# Substitutions in a minibinder for a DUF5069 protein

The target was a DUF5069 domain-containing protein from Verrucomicrobiota.

Target sequence: MPAVADLRSPYVKVGRLVYFGRMLDKIRLHAAGRLPAAYVANLGETKPIFFDARCCVFLGLSYASIRDRTLAGGTDEEILAWAEEQGKCHTDAECVVWNRFMVKLGWRDDRSAMLRVRVEEFGLQGRPIETVFDLIDYDEGRDPVRDRAWESV

Starting binder sequence: NLPGETGAEKDERINRAVEILLGRRAPLVDRLENHLEPDSPDARIVRAQIEAVEDELEKYPKY

Predicted complex (target, then binder):
Amino acid sequence: MPAVADLRSPYVKVGRLVYFGRMLDKIRLHAAGRLPAAYVANLGETKPIFFDARCCVFLGLSYASIRDRTLAGGTDEEILAWAEEQGKCHTDAECVVWNRFMVKLGWRDDRSAMLRVRVEEFGLQGRPIETVFDLIDYDEGRDPVRDRAWESV
Amino acid sequence: NLPGETGAEKDERINRAVEILLGRRAPLVDRLENHLEPDSPDARIVRAQIEAVEDELEKYPKY
Repeated sequence: MPAVADLRSPYVKVGRLVYFGRMLDKIRLHAAGRLPAAYVANLGETKPIFFDARCCVFLGLSYASIRDRTLAGGTDEEILAWAEEQGKCHTDAECVVWNRFMVKLGWRDDRSAMLRVRVEEFGLQGRPIETVFDLIDYDEGRDPVRDRAWESV
Repeated sequence: NLPGETGAEKDERINRAVEILLGRRAPLVDRLENHLEPDSPDARIVRAQIEAVEDELEKYPKY
């Protein structure tokens, strides 16, 4: 499966946070007409289980406000600093809780059965996938096991 | 993958299916948000139609 150019692994941090950088990438790609349609249905905060929605709740900001700020430009670090000022600024310990929760979604939780179905649908049955983040990376041509992606979390 | 289908062909098929479903969803959302009273009988019908499209979308979308 070909990688989507300029779409980062959900494991990659901006500042202290996993996933945030990927959310910004999806916003930018969508605005540029470069985000494949298969990703568009899971953008934003219309359902609380969306990763974008979880990130918005964590930051204490609406998706629309983060999208608008992102499209106004600046670095990812500048956008995160803005989000921490306008919304919630967390302790290091709270960021660790966020990171550890997000990277484990699909492992021994209520998403595990859906994850197994999606692994089969994507033709990835032979890969060591334990979490939804692992599924995303393998589907997009990354190898989170070889890269030890969770160790940088 | 369907028989004989490459990974790129699978992605294109999935993207096209999602585009169709999003095209059905968009006018329903606009009608619900901009043209109907929130608790009207028509609003309940349109919400059910959106839910049906979203149930189909759940089969395909990526994160």

All structures and binding effects described here were computed, not measured.

## The binder's helices and C-terminal loop

The first design combined E58->G in the binder's helix 2 with Y63->W in its C-terminal loop. The parent sequence, at this point the starting binder, could not be placed reliably on the target, so the old residues had no known contacts. The predicted binding call for the pair was a loss. The variant could not be placed either, leaving no contacts to explain the result.

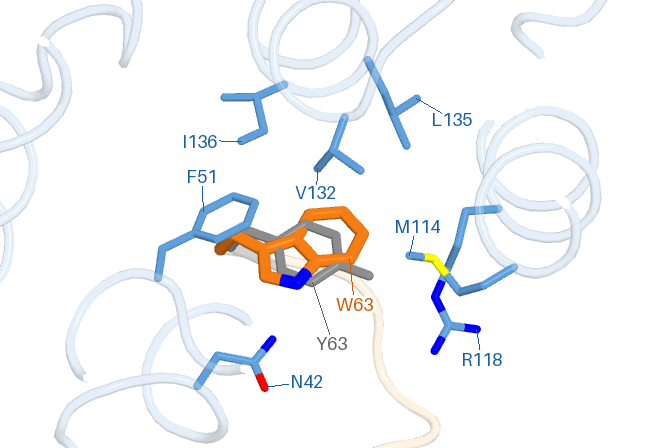
Y63->W near target N42, F51, R118, V132 and I136, with the old side chain gray, the new one orange and target residues blue. Throughout, dashed lines are the polar contacts of just the one model drawn; the discussion ignores those that don't recur across predictions.

The next design paired D11->G in helix 1 with L57->E in helix 2, again with no known partners for the old residues. This variant was expected to bind more weakly than the parent sequence. Its placement stayed uncertain, though glycine may have destabilized the helix.

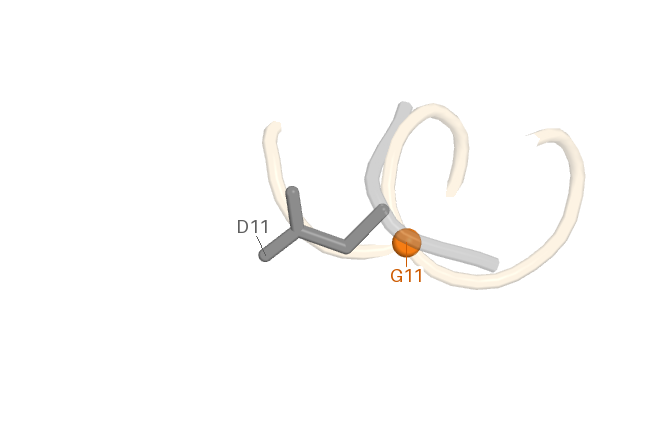
D11->G, with the old binder laid onto the new pose and no target residue near enough to draw.

E58->Q and K62->T removed charges from helix 2 and the C-terminal loop, where contacts were likewise undefined. For predicted binding, the pair was detrimental. No dependable complex emerged to show why.

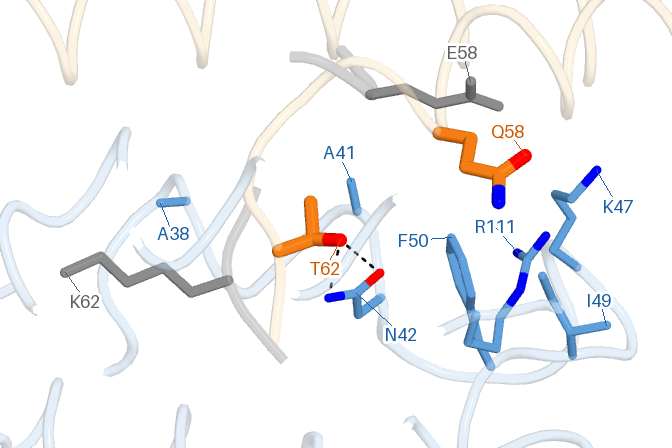
K62->T and E58->Q near target A38, N42, K47 and R111.

K10->R exchanged a helix 1 lysine, with no assignable contacts, for another positive residue. The computed call was a large gain. The binder now took a well-defined position, with R10 forming a salt bridge to target D139, lying against target F122 and hydrogen bonding to the F122 backbone. Arginine's broad, flat guanidinium group probably served both partners in a way that lysine's single amine could not. K10->R was carried forward into the parent sequence.

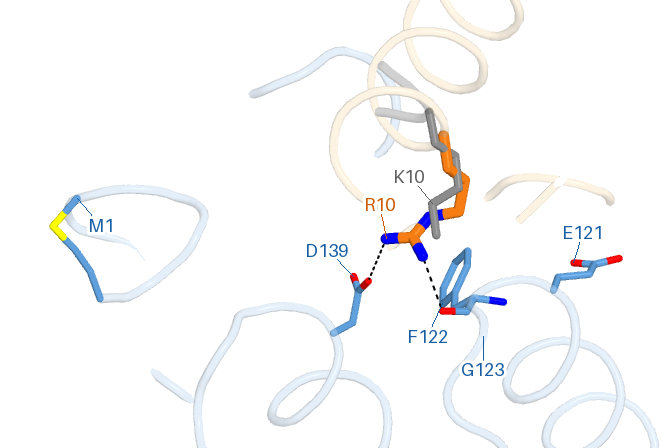
K10->R near target M1, E121, F122, G123 and D139.

## Around target A38 and F122

N15->W replaced a helix 1 asparagine that hydrogen bonded to the backbone of target A38. The variant was expected to bind far more weakly than the parent sequence. It had no reliable placement, perhaps because the bulky indole could not reproduce that close polar contact.

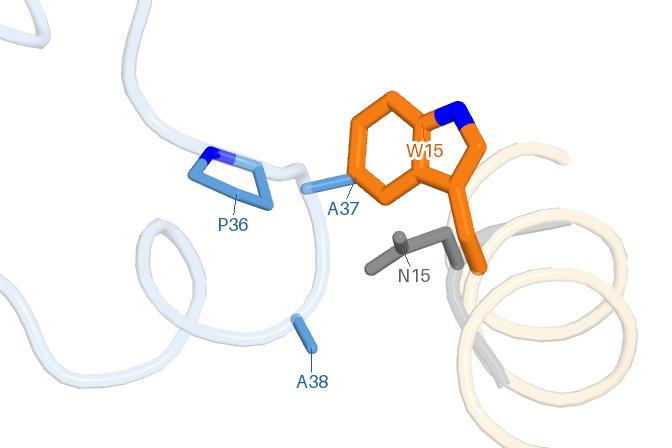
N15->W laid onto the parent's pose, near target P36, A37 and A38.

N15->H put a smaller, more polar ring in place of the same partner of target A38. For modelled binding, it was strongly detrimental. The complex again became uncertain. Histidine can donate a hydrogen bond, so asparagine's particular size and geometry seemed to matter.

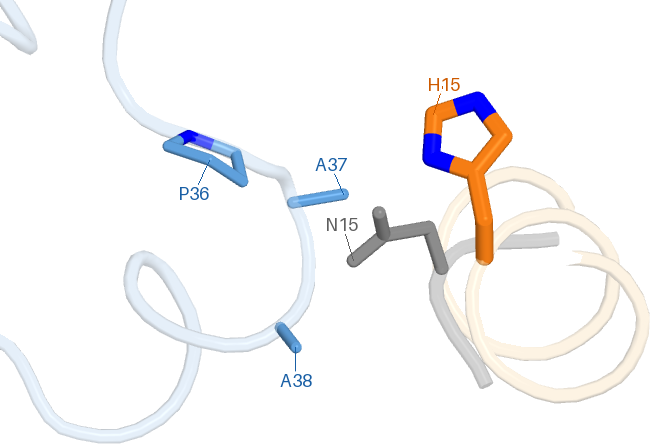
N15->H near target P36, A37 and A38.

I14->W enlarged a helix 1 residue that only grazed target A38 and F122. The predicted call was a gain. W14 rested against target F122, as did binder P61, although binder K62 lost its backbone hydrogen bond with target A38. The broad indole plausibly covered a hydrophobic surface that isoleucine had hardly reached. I14->W joined K10->R in the parent sequence.

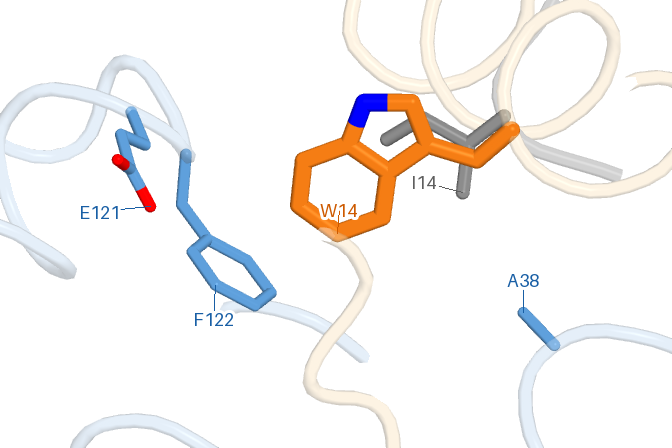
I14->W near target A38, E121 and F122.

N15->Y and V18->L altered the asparagine bonded to target A38 and, one helical turn along, a valine nestled against target A37 and A38. Much weaker binding than the parent's was predicted. No trustworthy pose remained. A ring at position 15 may again have been responsible, but the leucine's effect could not be separated.

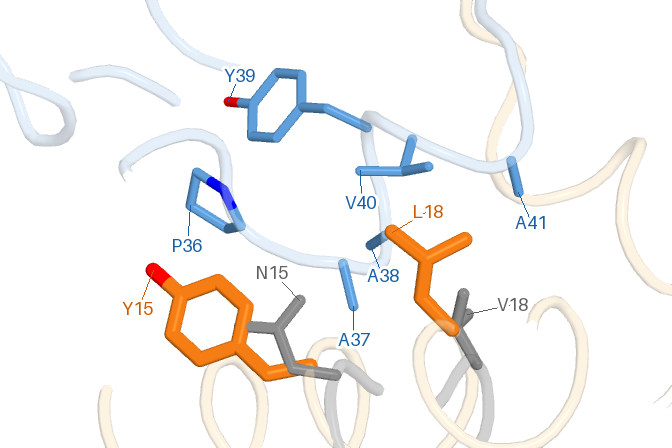
N15->Y and V18->L laid onto the parent's pose, near target P36 through A41.

Another design combined V18->A, trimming that valine, with K62->I. Binder K62 had lain against target A38, Y39 and F122, with a salt bridge to D139 and a backbone hydrogen bond to N42. For computed binding, the pair was highly detrimental. The binder lost its defined position, possibly because a short, branched, uncharged side chain could not stand in for lysine, though neither substitution was tested alone.

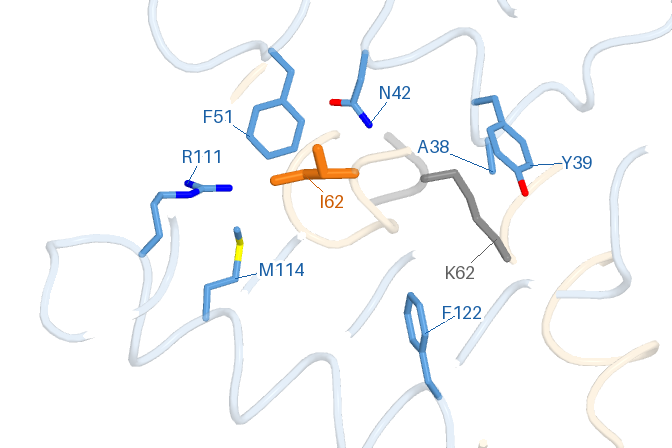
K62->I near target A38, Y39, N42, F51 and F122.

## The binder's N-terminus and helix 1

N1->M and W14->Y changed the terminal residue, which shared a backbone hydrogen bond with target E121, and the tryptophan on target F122. The modelled call was a loss. M1 kept the backbone bond and touched F122, while Y14 stayed on F122 and added a hydrogen bond to E121. These contacts did not explain the decline, although tyrosine offers less hydrophobic surface than tryptophan.

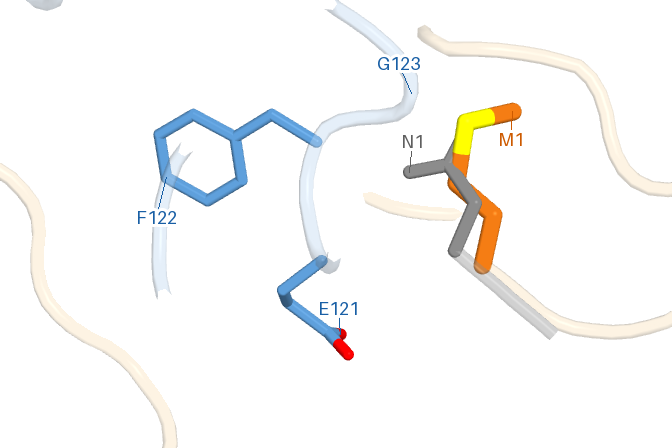
N1->M near target E121, F122 and G123.

R10->Y and N15->E replaced both the arginine linking target F122 and D139 and the asparagine bonded to target A38. This variant was expected to bind far less well than the parent sequence. It could not be positioned with confidence. Tyrosine cannot supply the salt bridge, and glutamate normally cannot donate a hydrogen bond, so either could have contributed.

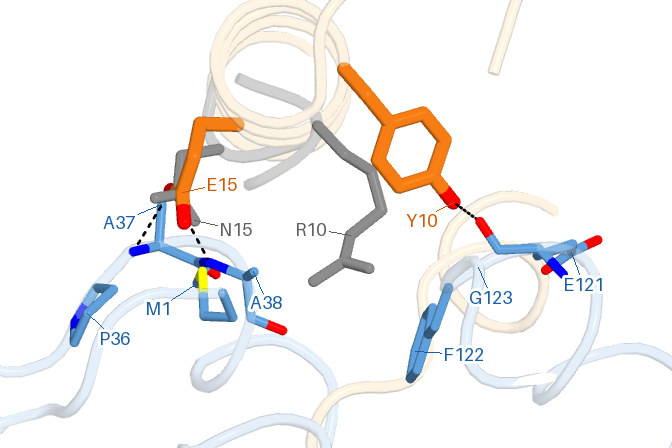
R10->Y and N15->E near target M1, A37, A38, E121 and F122.

R10->Y was then paired with N15->Y, putting rings at the same two contact points. For predicted binding, this was severely detrimental. The pose was again unresolved, consistent with a need for one or both of the original polar side chains.

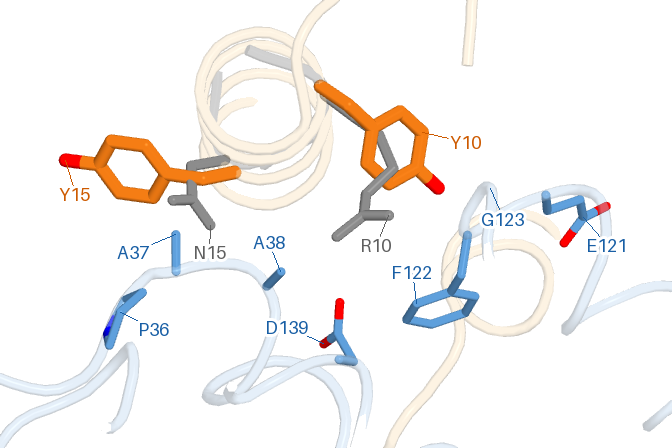
R10->Y and N15->Y laid onto the parent's pose, near target A38, F122 and D139.

E19->A shortened a helix 1 glutamate that leaned on target A37. The computed call was essentially no change. A19 only brushed A37, and the backbone of binder Y63 gained a hydrogen bond to target K26. The glutamate's charge and length apparently mattered little, and the parent sequence kept E19.

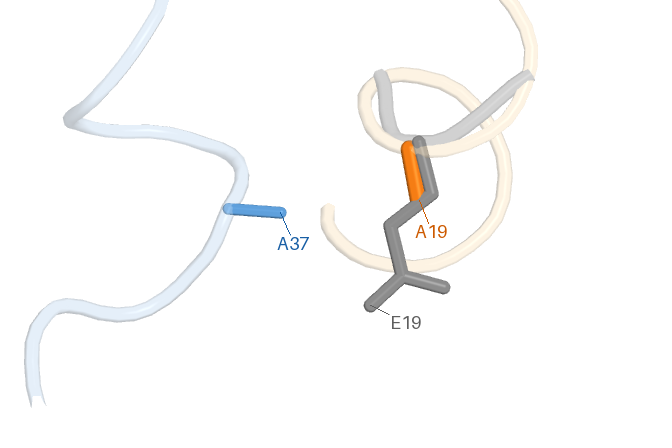
E19->A beside target A37.

N1->W placed a large aromatic residue at the terminus whose backbone bonded to target E121. The variant was predicted to bind more weakly than the parent sequence. W1 retained that bond and contacted target F122 and G123, while binder W14 reached target E121. The contacts gave no clear cause, but showed that touching more of the target need not help.

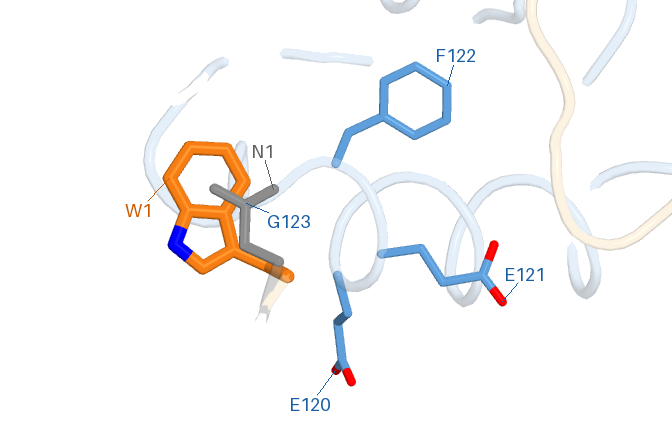
N1->W near target E120, E121, F122 and G123.

R10->N shortened and neutralized the side chain that engaged target F122 and D139. For modelled binding, it was strongly detrimental. N10 hydrogen bonded to the backbone of target E121 instead. Elsewhere, binder W14 met E121, and target R118 gained a hydrogen bond with binder Y63 while losing one with the backbone of binder E58. These shifts presumably could not repay the lost salt bridge and F122 contacts.

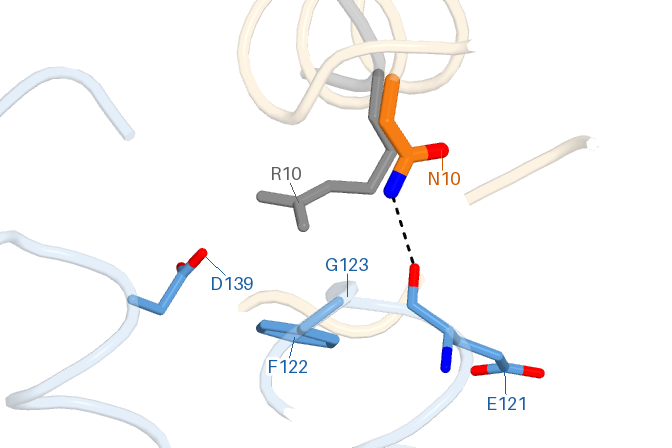
R10->N near target E121, F122, G123 and D139.

## Around target K47, R118 and A37

E54->K reversed the charge of a helix 2 residue in marginal contact with target K47. The predicted call was a large loss. K54 only skimmed target T46 and K47, while binder E58 settled against K47 and binder Y63 hydrogen bonded to target R118. Charges act beyond touching distance, so turning attraction to K47 into repulsion was a likely cause.

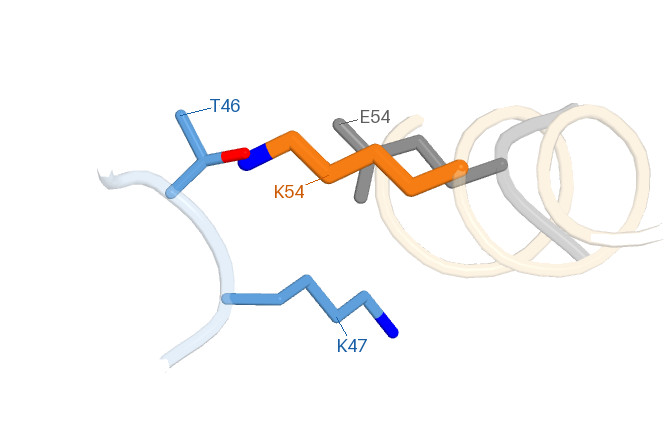
E54->K near target T46 and K47.

V18->A and P61->A reduced the helix 1 valine against target A37 and A38 and the loop proline against target R118 and F122. The variant was expected to bind more strongly than the parent sequence. A18 still touched target A37, and the A61 backbone hydrogen bonded to R118. Binder K62 regained its backbone bond with target A38, binder Y63 made one to target K26, and binder W14 contacted target E121.

Removing proline's rigid ring may have let the loop settle, although the credit belonged to the pair. The tolerance of A18 here also suggested that K62->I had driven the earlier predicted loss. Both alanines were kept.

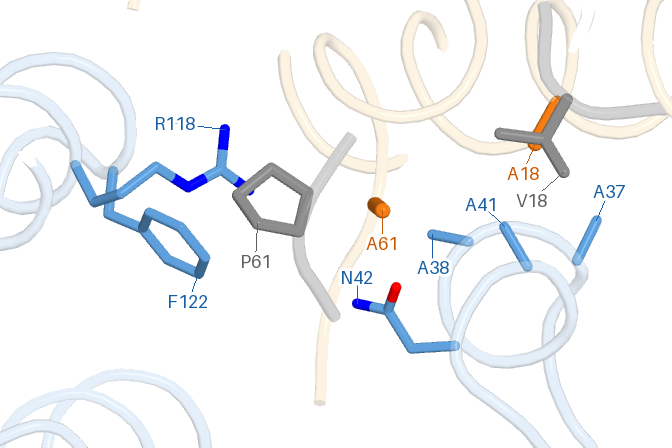
P61->A and V18->A near target A37, A38, N42, R118 and F122.

## The interface as a whole

The best design carried K10->R, I14->W, V18->A and P61->A. It had a confidently modelled interface and was predicted to bind far better than the start.

Final binder sequence: NLPGETGAERDERWNRAAEILLGRRAPLVDRLENHLEPDSPDARIVRAQIEAVEDELEKYAKY

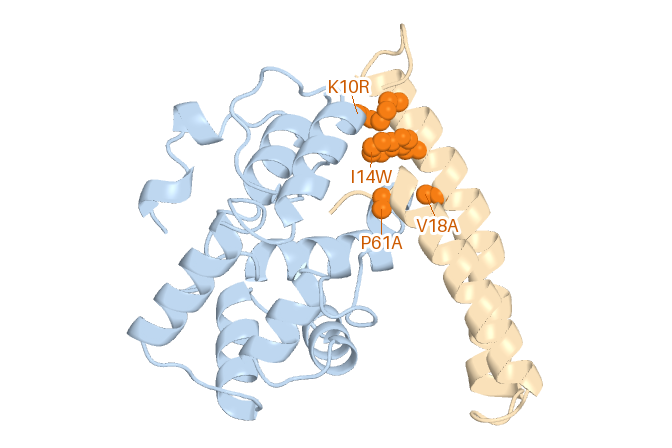
The final complex, with the target pale blue, the binder pale orange and side chains that differ from the start as orange spheres.

The predictions favored a binder that surrounded target F122 and offered positive charge to target D139. That meant arginine at binder position 10, a large aromatic side chain such as tryptophan at 14 and, on less direct evidence, lysine at 62. Binder Y63 lay among target F51, F122, V132 and I136, though it was never varied alone. Along target A37 and A38, the models favored a compact, hydrogen-bonding asparagine at 15 and accepted glutamate or alanine at 19. Alanines at 18 and 61 were favored together, and acidic residues at 54 and 58 appeared to suit target K47.

The predictions argued against rings at binder position 15, replacing the arginine at 10, positive charge at 54 and bulky hydrophobic residues at the N-terminus, even where these changes added contacts.